# Nanobody candidates against a core-binding (CB) domain-containing protein

The target, a core-binding (CB) domain-containing protein from Pseudomonadota: MTLQHITQMFLQHCRYGKKLSEKTLAAYTIDLNDFLACLGSERALITCDRDAIRQFLTYLQDVKQLKASSIKRRVACVKAMFRWLEVEELADNPFHKMSIAIKTPHLLPKSLCAGSAET

The starting nanobody, numbered sequentially along its chain: QVQLQESGGGLVQPGGSLRLSCAASGSLSSDYVFGWYRQTPGNQRELVATISSNGLIVYADSLKGRFTISRENAENTVYLQMNSLKPEDTAIYYCKYEAETRNDDIEDYWGQGTQVTVSS

Predicted complex (target, then binder):
């Protein structure tokens, strides 16, 4: 199962399962474009671990040079995808117990802000 | 600032094929989503397919693989190959272009539509 396949499944779910607006679906599609450009469309989902997420953050900051709000939106989209994958039992969630530190104050929330507890 | 021109519609017999084209011009983003939508009288526009700048594709579930969306690399043109056409595919087909603005908003643009008629 490749990242391209799983991102297409997620967008399908967002459209028909969650019935998200056209604007949100377009934003998610753009966010996932960056995710695939960074990690590779043919990359196996099983390899998408914590290090892959840090590679994505570095890519958004250093290669794309996106502003803080744009980075936050992309991260929120990818988090939503991995929550869905975890619920569907298709992947572990690499964001669990992950602390995300971004250069700007707007992106210094802990990766555990979604209520994940350390055990 | 973005203009869309659809072409390739027309009259075709059941079982036939058509290829729709949508050419975009103007101030285009490197990050975009193209889409094909269709509309019958008295109904809202429904999704047919979308394709992103990185090749992410979504199809409407109801179309069962009869339609294929594609794009030209290095060109701002998107295609819809429609095979095994049925009378229920009769509609106006619209191209949509969506792109992110500098404010993280999504702007969209619509073409004028092209008529597809499937009739014996």
């Amino acid at each position: 199962m490749t990242l391209q396949h799983i991102t297409q499944m997620f967008l399908q779910h967002c459209r028909y399962g969650k019935k998200l607006s056209e604007k949100t679906l377009a934003a998610y599609t753009i966010d996932l474009n960056d995710f695939l450009a960074c990690l590779g469309s043919e990359r196996a989902l099983i390899t998408c671990d914590r290090d892959a997420i840090r590679q994505f953050l570095t890519y958004l900051q250093d290669v794309k040079q996106l502003k803080a709000s744009s980075i936050k939106r992309r991260v929120a989209c990818v988090k939503a995808m991995f929550r869905w994958l975890e619920v569907e039992e298709l992947a572990d969630n690499p964001f669990h117990k992950m602390s995300i530190a971004i250069k700007t104050p707007h992106l210094l929330p802990k990766s555990l802000c979604a209520g994940s507890a350390e055990t | 600032q973005v203009q869309l021109q659809e072409s390739g519609g027309g009259l075709v017999q059941p079982g036939g094929s058509l290829r729709l084209s949508c050419a975009a011009s103007g101030s285009l983003s490197s990050d975009y989503v193209f889409g094909w939508y269709r509309q019958t009288p008295g109904n809202q526009r429904e999704l047919v397919a979308t394709i992103s700048s990185n090749g992410l594709i979504v199809y409407a579930d109801s179309l069962k693989g009869r339609f294929t969306i594609s794009r030209e690399n290095a060109e701002n043109t998107v295609y819809l190959q429609m095979n095994s056409l049925k009378p229920e595919d009769t509609a106006i087909y619209y191209c949509k272009y969506e792109a992110e603005t500098r404010n993280d908003d999504i702007e969209d643009y619509w073409g004028q539509g092209t008529q597809v008629t499937v009739s014996s």

Every structure and binding outcome here came from computation, and none was measured.

## 1. D31Y

Against the starting design, D31Y was predicted to leave a much poorer binder. Asp31, in CDR1, had formed a salt bridge with the target's Lys64 while lying near the like-charged Asp34. With tyrosine, the complex could not be modelled reliably, so poor accommodation of the large ring was only a possible explanation.

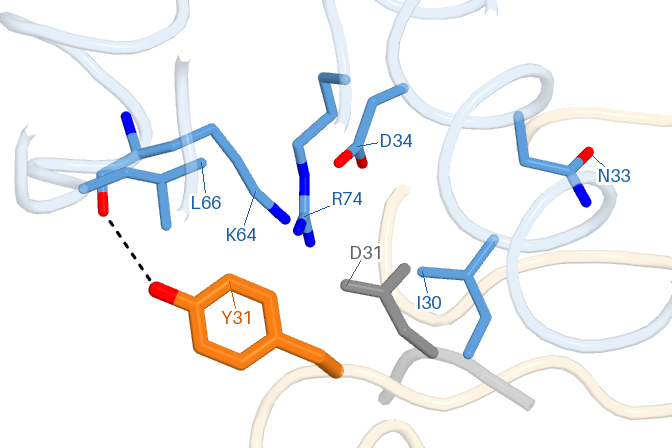
D31Y near target Ile30, Asn33, Asp34 and Lys64, with the old side chain gray, the new one orange and target residues blue. These views use one predicted model apiece and draw its polar contacts as dashes; a bond that most other predictions lack is treated as absent in the text.

## 2. D31L

Predicted affinity after D31L stood far below that of the starting design, still the working design. Leucine rested against the target's Ile30 and Asn33 but gave up the Lys64 salt bridge. Since it offered no polar group in return, it probably suited these largely polar surroundings badly.

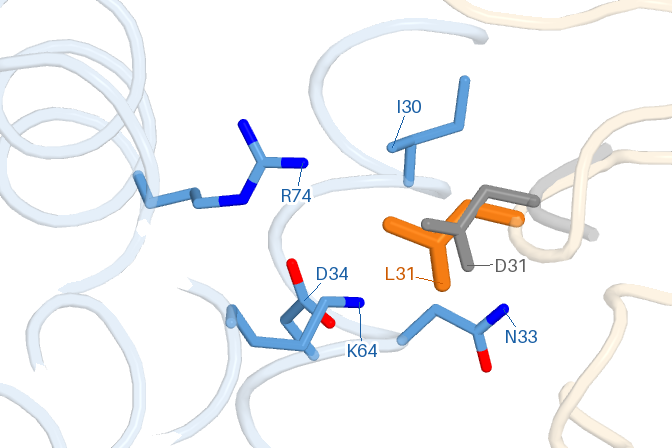
D31L with target Ile30, Asn33, Asp34 and Lys64.

## 3. Y32V

Y32V made predicted binding stronger, and this candidate became the working design. Tyr32 in CDR1 had only grazed the target's Asn33, and valine made no consistent contact. Elsewhere, binder Ser52 settled against Asn33, the Asn54 backbone hydrogen-bonded to it, and Asp104 packed against target Ser69, while Gly55 lost its backbone bond to target Gln4. The benefit seemed indirect: removing the ring may have let neighbouring loops seat better.

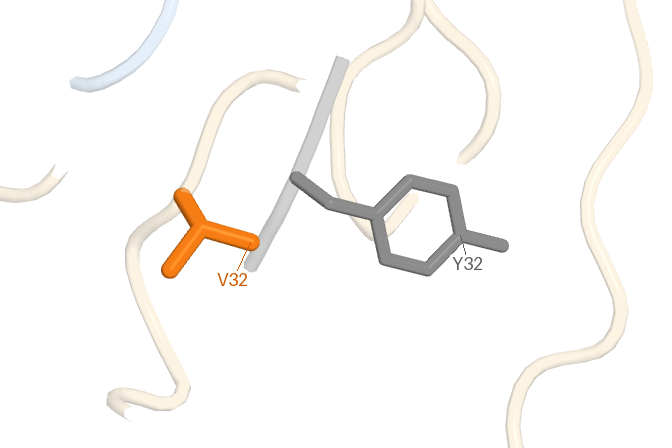
Y32V, with no target residue near enough to be drawn.

## 4. D31S + K96D + E100G

With D31S + K96D + E100G, predicted binding moved sharply downward. The replacements removed the salt bridges from Asp31 to target Lys64 and from CDR3's Glu100 to target Arg73 and Arg74. They also reversed the charge of Lys96, which had lain at the edge of contact with target Glu22. No dependable binding arrangement emerged, and the damage could not be assigned to any one replacement.

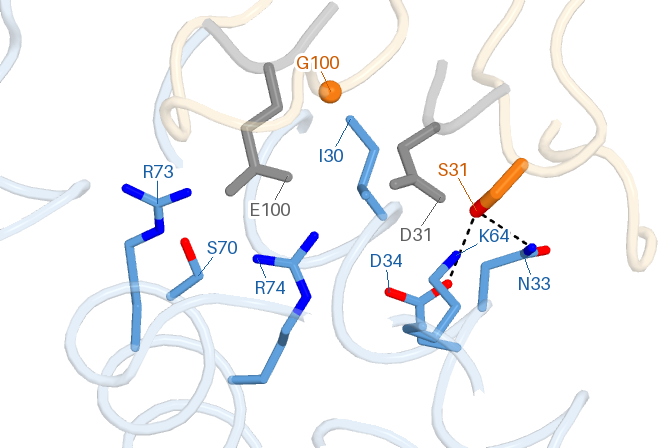
D31S and E100G with target Asp34, Lys64, Arg73 and Arg74.

## 5. D31N + L56I + D104G

D31N + L56I + D104G was predicted to benefit binding relative to the working design, and all three were carried forward. Asn31 gave up the Lys64 salt bridge but hydrogen-bonded to the target's Asn33, Asp34 and Ile30 backbone, and lay against Ile30 and Asn33. A neutral amide plausibly kept aspartate's size and polarity without repelling Asp34.

In CDR2, Ile56 kept leucine's contacts with target Gln8, Leu32 and Leu36, added Asn33, and left Thr7, Leu11 and Thr29. In CDR3, Gly104 shed aspartate's contacts with target Ser69 and Ser70 but kept the backbone bond to Arg73. Binder Gly55 regained its bond to Gln4, Ser53 lost its bond to Asn33, and Glu98 no longer lay near the like-charged target Glu22. This candidate could not separate the three contributions.

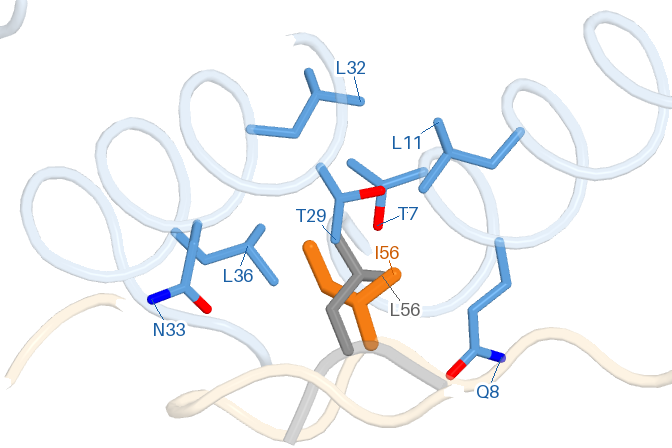
L56I among target Gln8, Leu11, Leu32, Asn33 and Leu36.

## 6. S52T

Against the working design, S52T was predicted to leave an essentially unchanged binder, and it was not kept. In CDR2, threonine hydrogen-bonded and packed against the target's Asn33 as serine had. The shared hydroxyl apparently sufficed, and Ser53's recovered bond to Asn33 brought no net gain.

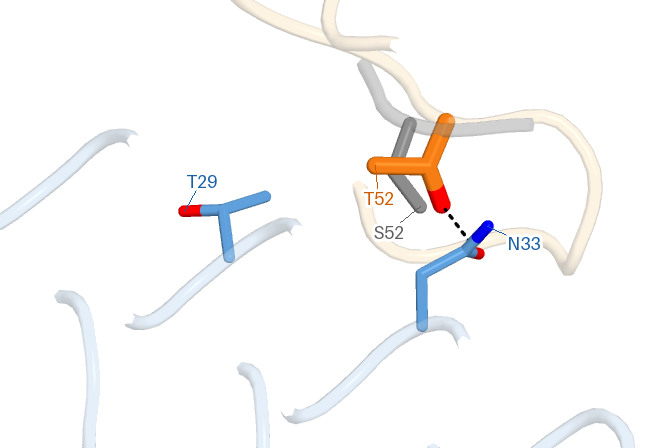
S52T beside target Thr29 and Asn33.

## 7. I57M

Predicted affinity after I57M stood about level with that of the working design, which kept isoleucine. This CDR2 position bonded to the target's Gln8 through its backbone both before and after, which probably explained why the side chain mattered little.

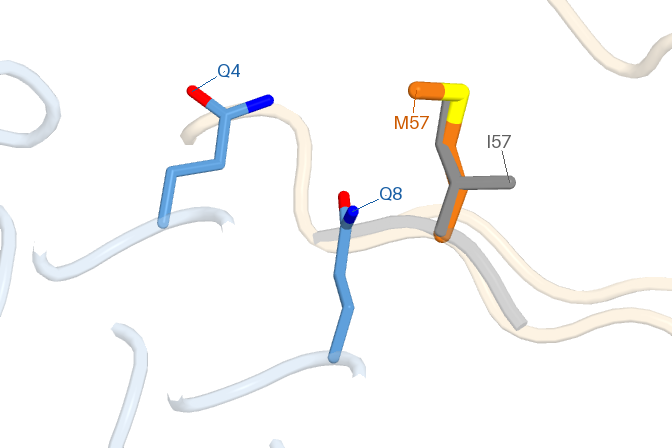
I57M near target Gln4 and Gln8.

## 8. N103E

N103E made predicted binding no different to speak of, and was set aside. Asn103 in CDR3 had made a backbone hydrogen bond to Lys67, in a target loop. Glutamate only brushed that lysine, so the opposite charges produced no salt bridge.

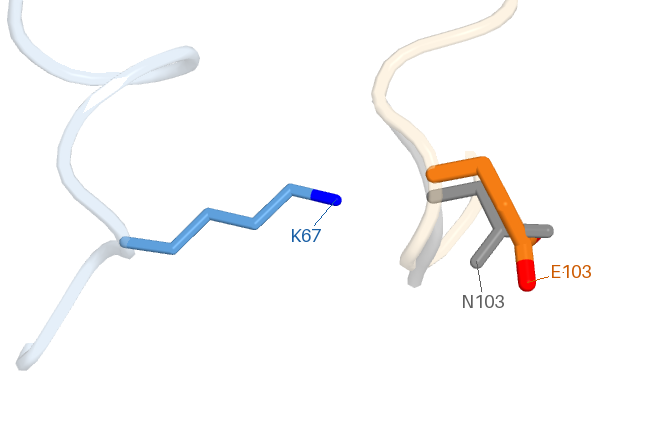
N103E beside target Lys67.

## 9. N54V

With N54V, predicted binding moved upward, and valine entered the working design. This CDR2 position kept its backbone bond and packing with the target's Asn33, and now also reached Leu36 and Ala37. The binder's Ser53 gained a backbone bond to Asn33, while Glu100 slipped off target Ile30. A small hydrophobic side chain probably covered this nonpolar stretch of helix better than an amide had.

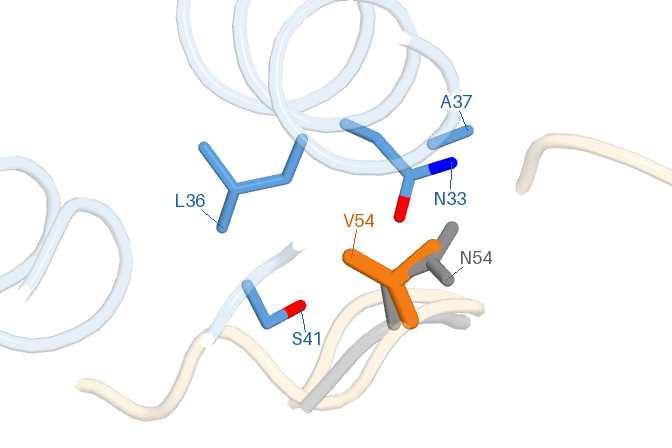
N54V with target Asn33, Leu36, Ala37 and Ser41.

## 10. I56Y

I56Y was predicted to be severely detrimental to binding and was dropped. Isoleucine had nestled against the target's Leu32, Asn33 and Leu36, whereas tyrosine lay on Gln8 and Leu11. Binder Ser52 lost its packing against Asn33, and Ser53 and Val54 lost their backbone bonds to it. The ring seemed too large for isoleucine's site, disturbing the neighbouring CDR2 contacts.

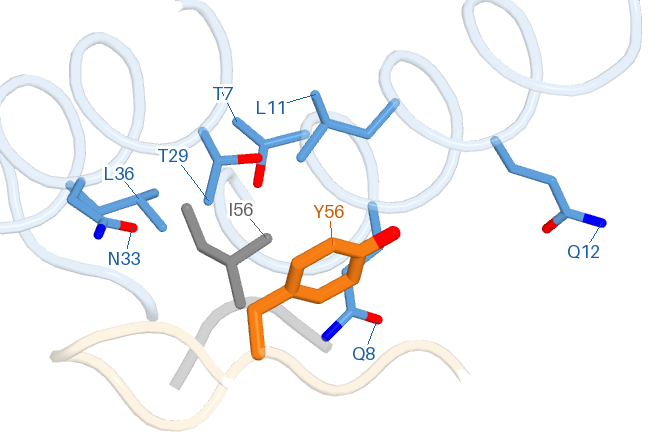
I56Y among target Gln8, Leu11, Asn33 and Leu36.

## 11. N103G

Against the working design, N103G was predicted to leave much the same binder, so asparagine stayed. Asn103 was by then only marginally in contact with the target's Lys67, and glycine formed a backbone bond to it. As with glutamate, the result suggested that this side chain contributed little.

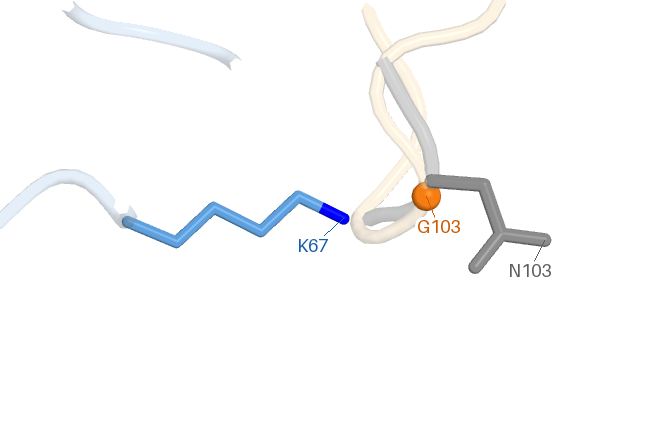
N103G beside target Lys67.

## 12. E100I

Predicted affinity after E100I stood far below that of the working design, and glutamate was retained. Glu100 had formed salt bridges with the target's Arg73 and Arg74, which isoleucine could not do, and the variant had no trustworthy modelled placement. This single replacement pointed to the charge pairing as an anchor for CDR3.

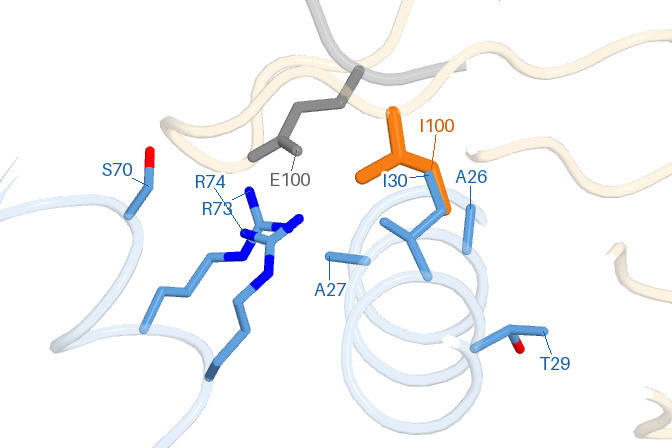
E100I laid onto the earlier design's pose, near target Ile30, Arg73 and Arg74.

## 13. I56Y + E98Y + E100Q

I56Y + E98Y + E100Q made predicted binding much weaker, and none was kept. Tyr56 again left isoleucine's site for target Gln8 and Leu11, adding a bond to the Gln12 backbone. Tyr98 in CDR3 rested on target Ala26, as glutamate had. Gln100 touched target Ile30 and hydrogen-bonded to Arg74, but the salt bridges were gone.

The binder shifted, and framework residues Tyr37 and Leu47 lost their contacts with target Glu22 and Arg15, respectively. Because I56Y alone had produced a large predicted loss, the effects of the other two remained unresolved.

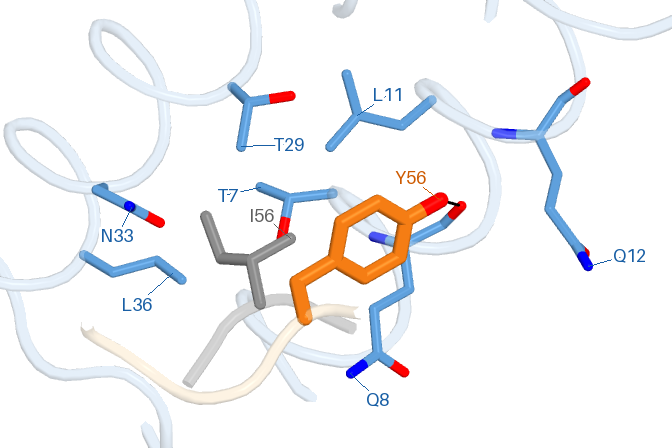
I56Y in this combination, with target Gln8, Leu11, Gln12 and Leu36.

## 14. V58Q

With V58Q, predicted binding moved in neither direction, and valine stayed. Glutamine preserved this CDR2 position's contact with the target's Leu11 and added hydrogen bonds to the backbone of Gln8 and Gln12. Binder Glu98 and Ile106 meanwhile lost contact with target Ala26, which may have offset any gain.

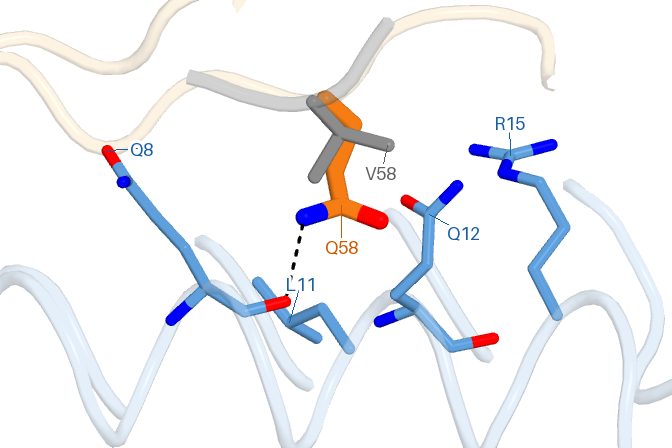
V58Q with target Gln8, Leu11, Gln12 and Arg15.

## 15. I56S

I56S was predicted to be strongly detrimental relative to the working design and was discarded. Serine merely skimmed the target's Gln4, Thr7, Gln8 and Leu36, leaving the firm contacts with Leu32, Asn33 and Leu36 unreplaced. Binder residues 52 to 54 lost the same Asn33 contacts as with tyrosine, and new bonds from Val32, Ser53 and Val54 did not compensate. Serine was probably too small and polar to fill the site.

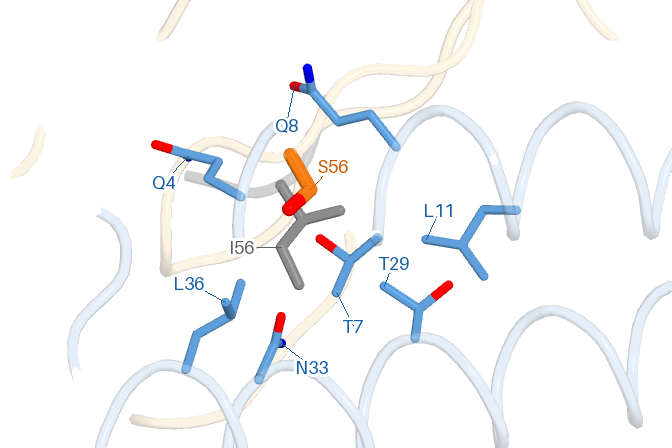
I56S among target Gln4, Thr7, Gln8, Asn33 and Leu36.

## 16. I56L

Against the working design, I56L was predicted to leave a poorer binder, though the loss was smaller than with tyrosine or serine. Leucine touched the target's Thr7, Gln8, Leu11, Leu32 and Leu36 but not Asn33. This reversal isolated one replacement from candidate 5 and supported keeping isoleucine, at least alongside Val54. Its branching close to the backbone may have fitted better than leucine's wider reach.

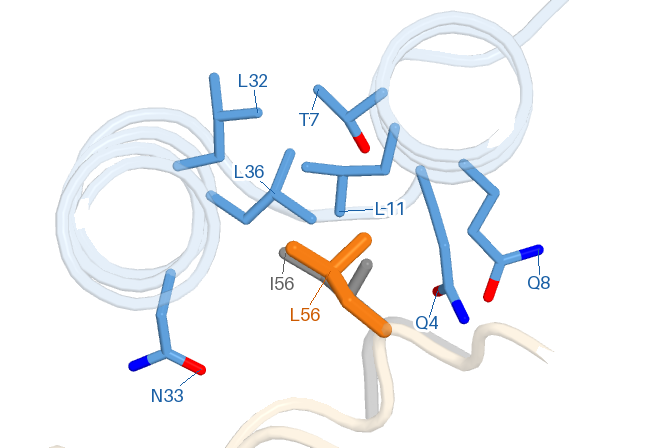
I56L among target Thr7, Gln8, Leu11, Leu32, Asn33 and Leu36.

## 17. S53T

Predicted affinity after S53T stood roughly level with that of the working design, which kept serine. Both residues bonded to the target's Asn33 through the CDR2 backbone, so the added methyl group apparently had little to do.

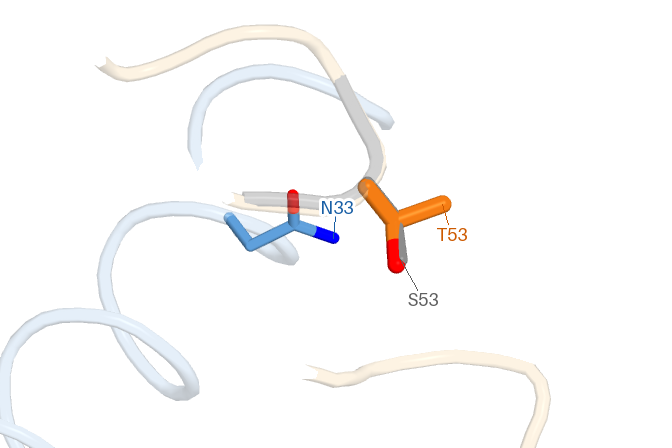
S53T beside target Asn33.

## 18. Y59N

Y59N made no appreciable difference to predicted binding and was not adopted. The backbone bond from this CDR2 position to the target's Gln12 survived, suggesting that the aromatic ring was dispensable for the interface.

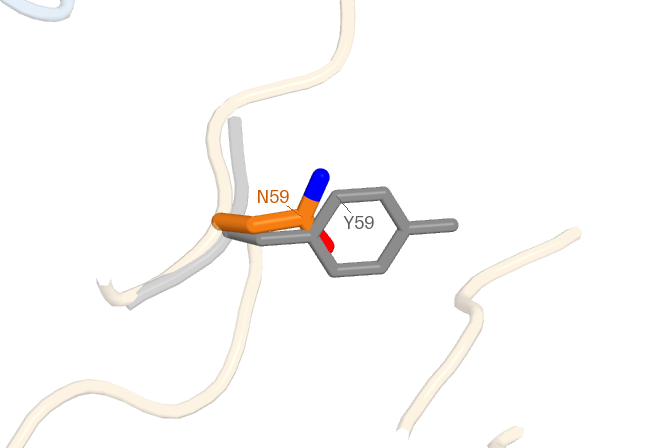
Y59N, with no target residue close enough to be drawn.

## 19. I57E

With I57E, predicted binding showed no clear movement, and isoleucine remained. Glutamate kept the backbone bond to the target's Gln8, as methionine had. Even a charge was tolerated, consistent with a position that worked through its main chain.

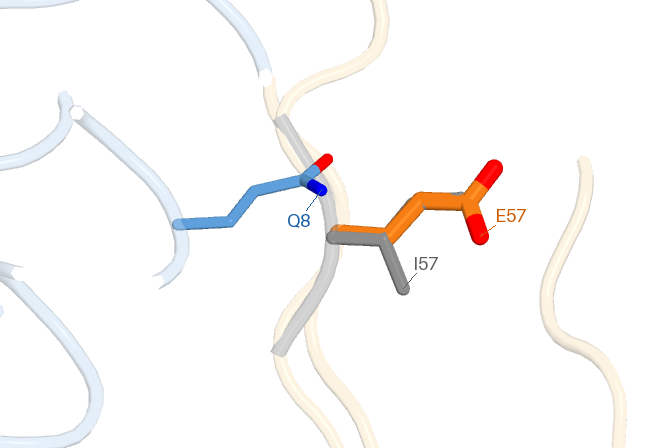
I57E beside target Gln8.

## The resulting design

Candidate 9 was the best overall, carrying D31N + Y32V + N54V + L56I + D104G. Its interface was modelled with confidence, and it was predicted to bind far better than the starting design.

Its sequence: QVQLQESGGGLVQPGGSLRLSCAASGSLSSNVVFGWYRQTPGNQRELVATISSVGIIVYADSLKGRFTISRENAENTVYLQMNSLKPEDTAIYYCKYEAETRNGDIEDYWGQGTQVTVSS

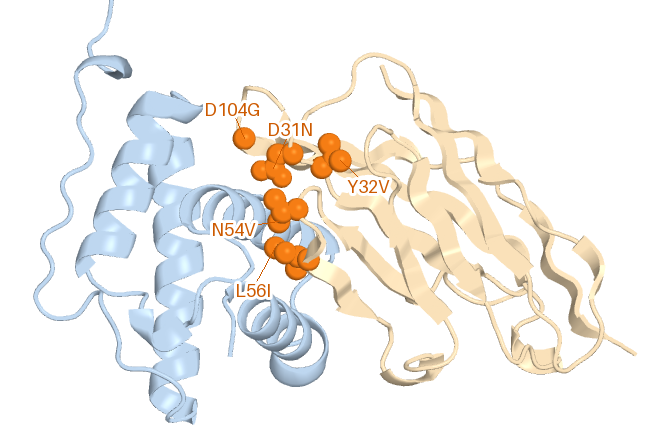
The whole final complex, with the target pale blue, the binder pale orange and side chains that differ from the start as orange spheres.

## What the predictions favored

The predictions favored compact, branched hydrophobic side chains in CDR2 against the target helix bearing Leu32, Asn33, Leu36 and Ala37. Valine outperformed asparagine at binder position 54. At position 56 isoleucine did best, leucine worse, and tyrosine and serine far worse. Around them, binder residues 31 and 52 to 54 hydrogen-bonded to target Asn33, with either serine or threonine serving at 52 and 53.

In CDR3, they favored glutamate at 100, facing target Arg73 and Arg74. Every candidate without it fared far worse, although only isoleucine was tested alone. In CDR1, they favored valine over tyrosine at 32, and aspartate or asparagine at 31 near target Asp34. Asn31 and Gly104 arrived in a combination, so their individual benefits remained unproven.

Positions 57, 59 and 103 touched the target mainly through their backbones and tolerated the replacements tried, while 58 accepted glutamine without gain. Binder Val33, Tyr37, Leu47, Asp61, Arg102 and Ile106 also contacted the target but were never varied. The changes to avoid, on these predictions, were a large or greasy side chain at 31, a bulky or small polar one at 56, and loss of the negative charge at 100.